Student: What is the target, and where does the antibody sit?

Tutor: It is a nucleotidyltransferase domain-containing protein from Cytophagales. The site combines a largely hydrophobic helix face with neighbouring strands and loops that carry acidic groups.

Student: Here is the target sequence: MTSLQQITSEFKQSMLRLYGDQLAQVILYGSYARGDYNAESDVDLAVVLHIERVERWREVERIAPVVVDLSVKYNCLISPIVLEASRLNGSQNLFIRHVRQEGIAL

And the starting antibody Fv: VH: QVQLQQPGAEVVKPGASVRLSCKASGYIFIFYYMNWVKQRPGQGLEWIGNIDPDDGETNHNEKFKSKATLTADTSSSTAYMQLSSLTSDDSAVYYCARQNNFFYMLPYWGQGTTLTVSS VL: DVQMTQSPASLSVSVGETVTITCRASENSRYFNAWYQQKQGKSPQLLVYAAKVLFAGVPSRFSGSGSGTQYSLKINSLQSEDFGSYYCQHFYGDLSTFGSGTKLEIK

A model of the two together, with the target as the first chain:
């Protein structure tokens, strides 16, 4: 199992513990999903939730202990974002389109 | 590799306006906020503000709200800061820096543009 | 507005010494405290984020600590390349502030 596979597996398991049934999926996107990453690249993750409205700061505080632990353990820059499931599926926003096109569901 | 390219120097006259640029490469421009930071000679860092290139929303240090206008051009992956009504107090190095999405710290910086406001 | 108090303003020290720089915020920084090094004539470089996580490539002689409103950067066994200026940063909401800075000079 590669370090990326370990990071993404542990991250997803932690999100399942935090969110339970509210967790729709975790998506890897960005350079690690495309395969053109380097040692300084962010590990870009989308935490997709079954909630009507995400309050970014609230979810960042909730997720932060997991990100700190994994960043220390694997010595990498882990950068999750939080999205509503309806926004992922319905938005034509350029950012969301990139996540849909290159993202890898975990 | 993330790169933020800034012109090295600008010289302008008092009272004029200037638009400083920061061209991003090595990542998807709209994924991350861009920050602007001022540093006068021999002085510390001052946060000016940031912009979300995706929707153009900005946040400013109150001190700079009327001085600095932040914009972004997604087609060229370039962030801009316009400084108005220039005085000698505006002579400084101006950095752009890409924000992290989760902890909001600044892992990647441009080399800075030295602005000289001179008669 | 979040206020940041960084101390000391300057230190004159020798290679091999251990130094501690402190930063106090008027609001709880939580996970949004970071430390930067700036060498003369260069851009700032991220050292520590989330109070204690070392950025990639940063030597292990650097360490960050703290919680709530008080944070510290420690440099063990200082090397000649460590002289320069150091800044803490805090994000609160959508706004950010830098500390006033600490100049670390050779004795």
């Amino acid at each position: 199992m590669t370090s990326l596979q370990q990071i993404t597996s542990e991250f997803k398991q932690s999100m399942l513990r935090l969110y339970g049934d509210q967790l729709a999926q975790v998506i890897l996107y960005g350079s690690y999903a495309r395969g053109d990453y380097n040692a300084e690249s962010d590990v870009d993750l989308a935490v997709v939730l079954h909630i009507e409205r995400v309050e970014r700061w609230r979810e960042v505080e909730r997720i932060a202990p997991v990100v700190v632990d994994l960043s220390v353990k694997y010595n990498c820059l882990i950068s999750p974002i939080v999205l509503e499931a309806s926004r992922l599926n319905g938005s034509q926003n350029l950012f969301i389109r990139h996540v849909r096109q290159e993202g890898i569901a975990l | 590799q993330v790169q933020l390219q800034q012109p090295g120097a600008e010289v302008v006259k008092p009272g004029a306006s200037v638009r400083l640029s920061c061209k991003a490469s090595g990542y998807i421009f709209i994924f991350y906020y861009m920050n602007w930071v001022k540093q006068r000679p021999g002085q510390g860092l001052e946060w000016i503000g940031n912009i979300d290139p995706d929707d153009g929303e900005t946040n400013h240090n109150e001190k700079f709200k009327s001085k600095a206008t932040l914009t972004a051009d997604t087609s060229s992956s370039t962030a801009y800061m316009q400084l108005s009504s220039l005085t000698s107090d505006d002579s400084a190095v101006y950095y752009c820096a890409r924000q992290n999405n989760f902890f909001y710290m600044l892992p990647y910086w441009g080399q800075g543009t030295t602005l000289t406001v001179s008669s | 507005d979040v206020q940041m108090t960084q101390s000391p303003a300057s230190l004159s020290v020798s290679v091999g010494e251990t130094v501690t720089i402190t930063c106090r915020a008027s609001e709880n920084s939580r996970y949004f405290n970071a430390w930067y090094q700036q060498k003369q004539g260069k851009s700032p470089q991220l050292l520590v984020y989330a109070a204690k996580v070392l950025f990639a490539g940063v030597p292990s002689r650097f360490s960050g600590s703290g919680s709530g409103t008080q944070y510290s950067l420690k440099i063990n066994s200082l090397q000649s390349e460590d002289f320069g200026s150091y800044y803490c940063q805090h994000f609160y909401g959508d706004l950010s502030t830098f500390g006033s800075g600490t100049k670390l000079e050779i004795k």

How should I read the results?

Tutor: All structures, and all verdicts on whether binding rises, falls or holds, are computed rather than measured. H: and L: mark the antibody's heavy and light chains, numbered sequentially, and unprefixed residues are the target's. Each design is compared with the template, the best so far.

Student: What happens with H:Y32→F + L:F32→Y?

Tutor: H:Y32 hydrogen-bonds to D44, and L:F32 lies against W57 and V60. This design comes out far behind in the prediction. H:F32 touches I81, L:Y32 has no steady partner, and the antibody shifts. Losing the bond to D44 may matter, but neither replacement is tested alone.

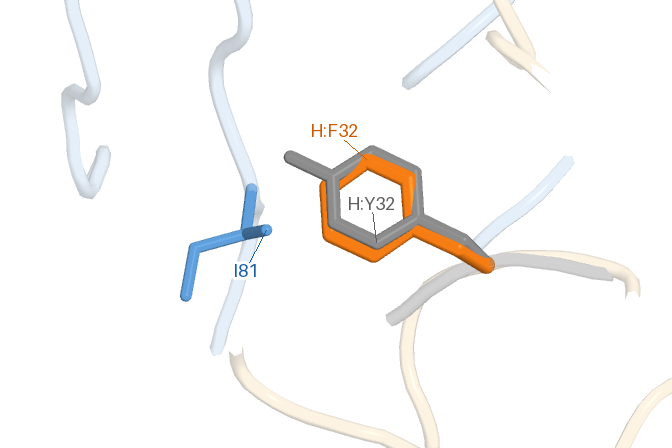
H:Y32→F near I81, with the old binder laid onto the new pose, the old side chain gray, the new orange and target residues blue. Only one of the repeated predictions is pictured each time, with dashes for its possible hydrogen bonds; the description keeps to bonds found in a majority of the models.

Student: And H:F102→L?

Tutor: H:F102, in CDR-H3, nestles among V60, I63, A64, V67 and P80. The modelled interaction gets much weaker. Leucine no longer reaches I63 or A64, suggesting that this hydrophobic pocket needs the ring's broad surface to fill it.

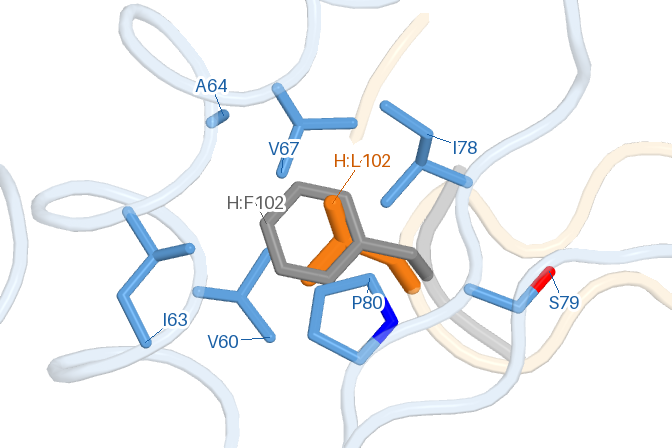
H:F102→L among V60, I63, A64, V67 and P80.

Student: What about L:Y31→Q?

Tutor: This CDR-L1 tyrosine covers A64, P65 and V68 on the helix. The predicted effect is negative. Glutamine makes no lasting contact, probably because a flexible polar chain suits this nonpolar patch less than a ring does.

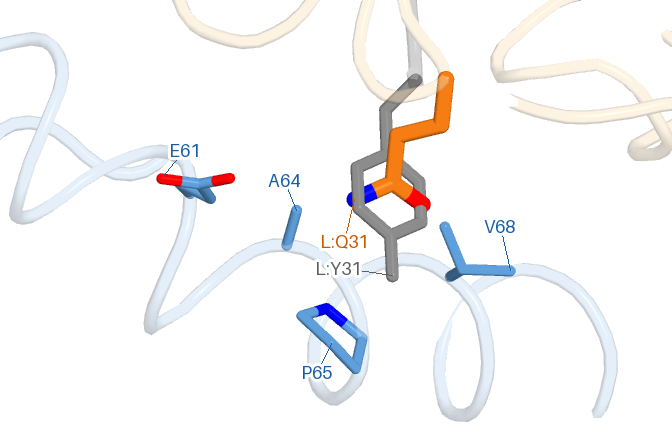
L:Y31→Q beside A64, P65 and V68.

Student: Next door, what does L:R30→S do?

Tutor: L:R30 rests against E61 and forms a salt bridge with it. The replacement is predicted to be harmless, though no improvement. Serine hydrogen-bonds to E61 instead.

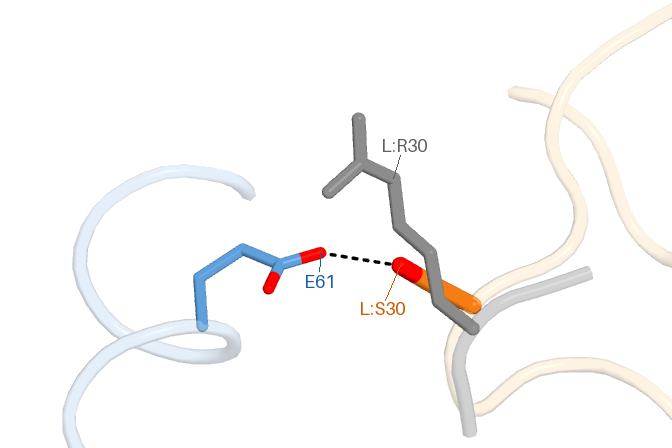
L:R30→S beside E61.

Student: And L:R30→Y?

Tutor: Starting from that same salt bridge, the design comes out level in the prediction. Tyrosine finds no steady partner, so contact with E61 looks dispensable.

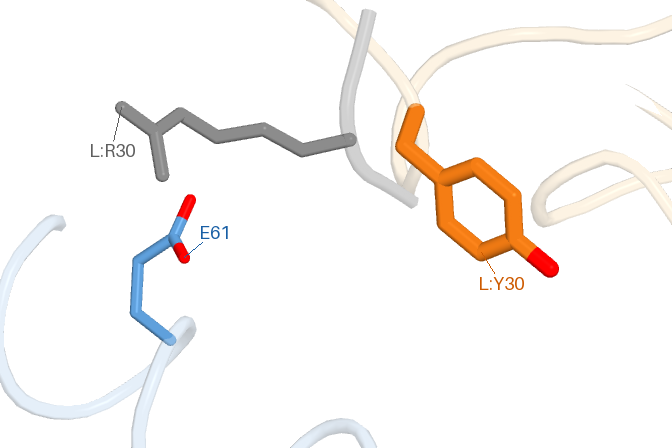
L:R30→Y near E61.

Student: How does H:Y104→F fare?

Tutor: H:Y104, in CDR-H3, hydrogen-bonds to R56 and touches W57. The modelled interaction is essentially unchanged. Phenylalanine lies against both residues, so the ring seems sufficient without its hydroxyl.

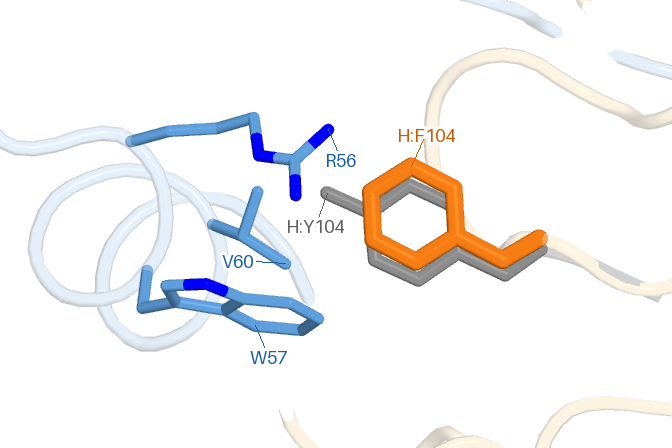
H:Y104→F with R56, W57 and V60.

Student: What about L:R30→K?

Tutor: This swaps the arginine paired with E61 for another positive residue. The predicted effect is neutral. Lysine holds no stable contact, which again suggests that the bridge adds little, perhaps because water competes for those charges.

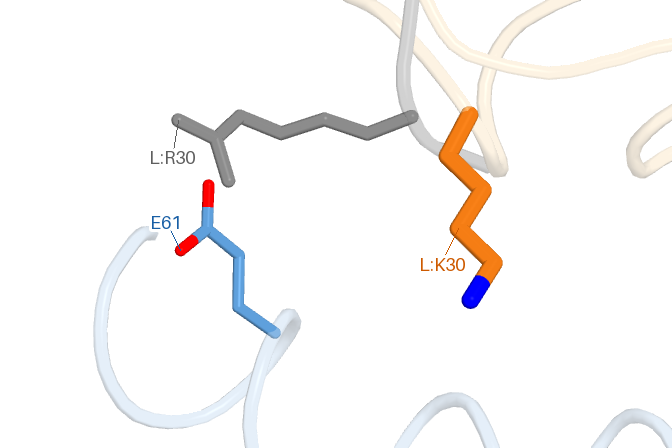
L:R30→K near E61.

Student: And H:R98→S?

Tutor: H:R98, at the base of CDR-H3, forms a salt bridge with D42. The result is a much poorer predicted binder. Serine has no steady target contact, and the pose shifts, taking H:I30 off L94 and F95. Unlike L:R30, this arginine appears to position the antibody.

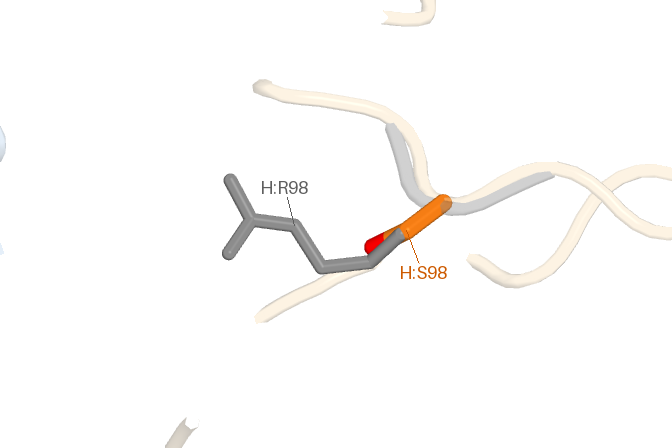
H:R98→S, with the old binder laid onto the new pose.

Student: What does H:D54→R do?

Tutor: H:D54, in CDR-H2, hydrogen-bonds to N93 in a target loop. Predicted binding stays about the same. Arginine touches F95 instead, possibly trading one modest contact for another. The starting design remains the template.

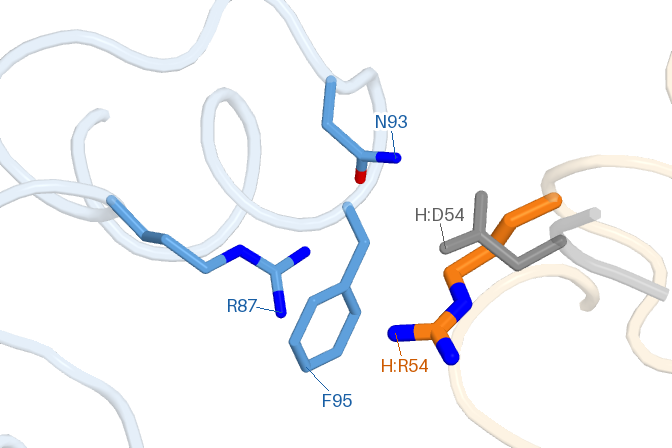
H:D54→R near R87, N93 and F95.

Student: And H:D54→S?

Tutor: Again the aspartate bonded to N93 is replaced. This design comes out ahead in the prediction and becomes the template. Serine keeps that bond, while H:I30 gains H98 and H:F31 gains G30, although some helix contacts are lost. Since arginine also removes the negative charge without benefit, serine's small size may be what lets the neighbouring loop settle.

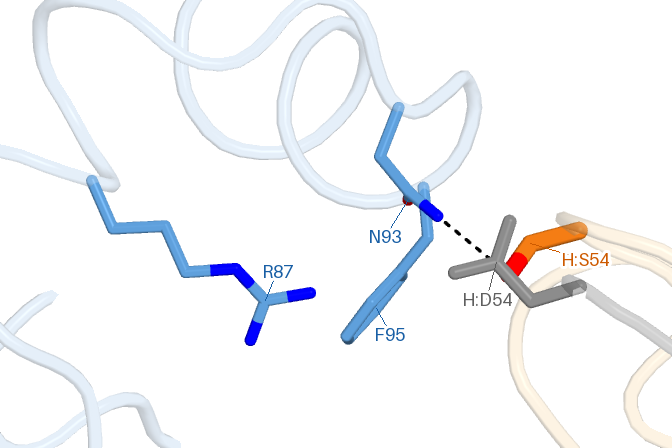
H:D54→S near R87, N93 and F95.

Student: What happens with L:K52→L?

Tutor: L:K52, in CDR-L2, only grazes V68. The replacement is predicted to be helpful and joins H:S54 in the template. Leucine also just brushes V68, so local contacts don't explain the gain. Elsewhere, the H:G26 backbone bonds to N38, H:I28 meets G30 and H:Y108 meets L77.

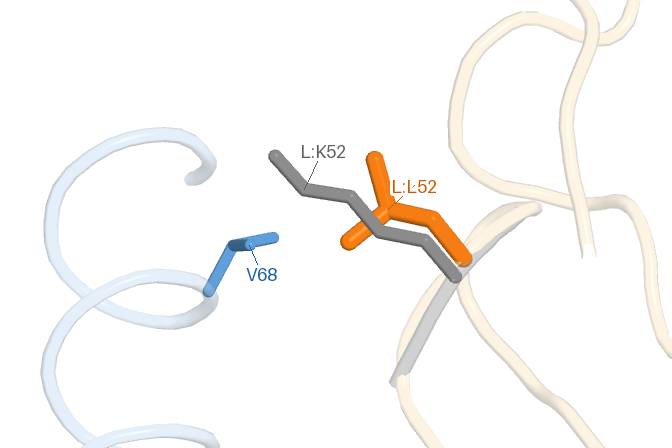
L:K52→L beside V68.

Student: How about H:F102→Y + L:Y31→F?

Tutor: H:F102 occupies its pocket, now also touching S79, and L:Y31 covers A64 and V68. The modelled interaction gets weaker. Yet H:Y102 keeps the pocket contacts and hydrogen-bonds to the V60 and A64 backbones, while L:F31 covers A64, P65 and V68. Farther away, bonds to N38 and E40 disappear. Burying a hydroxyl may cost more than its bonds return, but either replacement could be responsible.

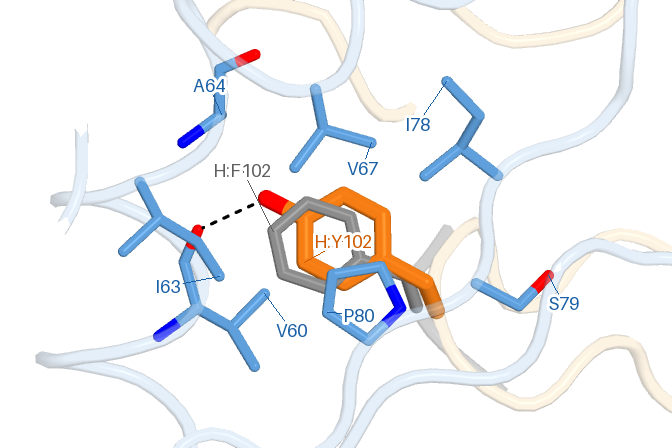
H:F102→Y among V60, I63, A64, V67, S79 and P80.

Student: And H:I28→T + H:N100→H?

Tutor: H:I28, in CDR-H1, touches G30 and R34, while H:N100, in CDR-H3, hydrogen-bonds to D42 and S79. This is a better predicted binder, and both replacements enter the template. Threonine hydrogen-bonds to R34. Histidine lies against L77 and S79, bonding to S79 and the I78 backbone. A polar ring plausibly suits this strand by offering both surface and hydrogen bonds, though the credit cannot be divided.

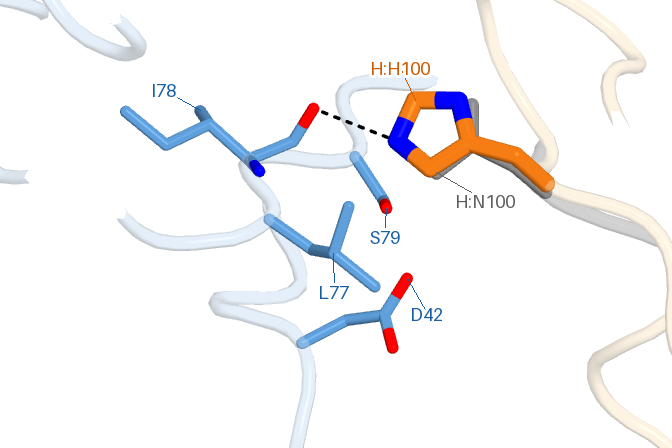
H:N100→H with D42, L77, I78 and S79.

Student: What about H:H100→I + L:Y49→F?

Tutor: H:H100 holds those strand contacts, and the framework residue L:Y49 touches L77. The predicted effect is strongly negative. Both new residues touch L77, but isoleucine's side chain cannot hydrogen-bond to I78 or S79. That is a likely cause, although the missing tyrosine hydroxyl may contribute.

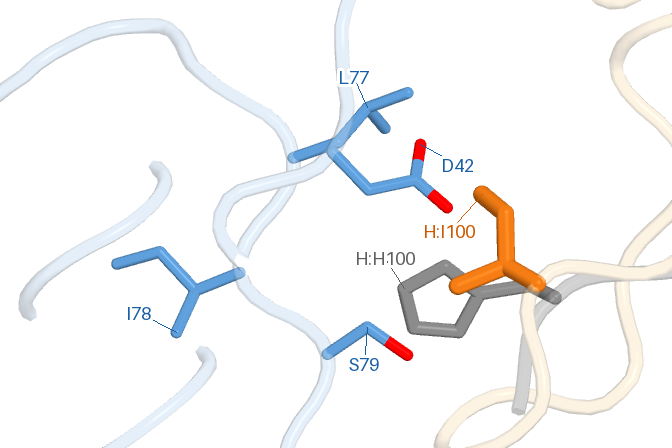
H:H100→I with D42, L77, I78 and S79.

Student: And L:Y49→R + L:F55→I?

Tutor: Both rings rest on L77. The pair is predicted to be very harmful. Arginine still reaches L77, isoleucine loses it, and heavy-chain bonds to N38 and E40 vanish. Aromatic cover around this leucine seems valuable, though neither replacement is isolated.

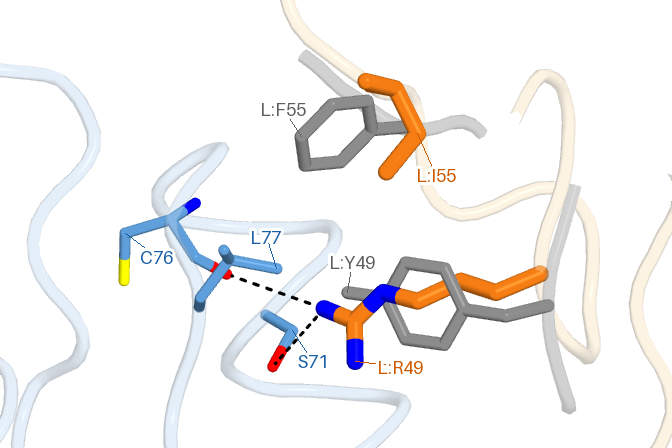
L:Y49→R + L:F55→I near S71, C76 and L77.

Student: Which design is best overall?

Tutor: The one carrying H:I28→T + H:D54→S + H:N100→H + L:K52→L. It comes out far ahead of the start in the prediction, with a confidently modelled interface. Its sequence is: VH: QVQLQQPGAEVVKPGASVRLSCKASGYTFIFYYMNWVKQRPGQGLEWIGNIDPSDGETNHNEKFKSKATLTADTSSSTAYMQLSSLTSDDSAVYYCARQHNFFYMLPYWGQGTTLTVSS VL: DVQMTQSPASLSVSVGETVTITCRASENSRYFNAWYQQKQGKSPQLLVYAALVLFAGVPSRFSGSGSGTQYSLKINSLQSEDFGSYYCQHFYGDLSTFGSGTKLEIK

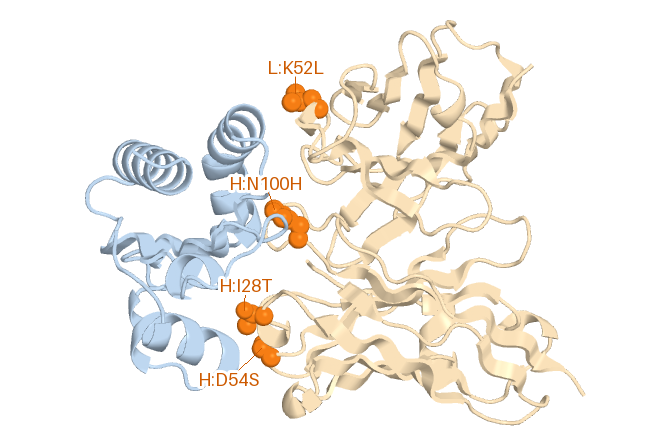
The whole final complex, with the target pale blue, the binder pale orange and side chains that differ from the start as orange spheres.

Student: So what does this target want from a binder?

Tutor: The predictions favor phenylalanine at H:102 in the hydrophobic pocket, arginine at H:98 against D42, and tyrosine at L:31 over the helix. They also prefer a small polar serine at H:54 and, for unclear reasons, leucine over lysine at L:52.

Paired replacements give less certain support to histidine at H:100 along the strand, threonine at H:28 by R34, tyrosine at H:32 by D44, and aromatic rings at L:49 and L:55 around L77. L:30 tolerates varied side chains, and H:104 can spare its hydroxyl.

The predictions argue against shrinking the pocket ring, removing the D42 salt bridge or putting glutamine over the nonpolar helix patch. More tentatively, they discourage adding a hydroxyl inside the pocket or giving up the hydrogen bonds to the strands.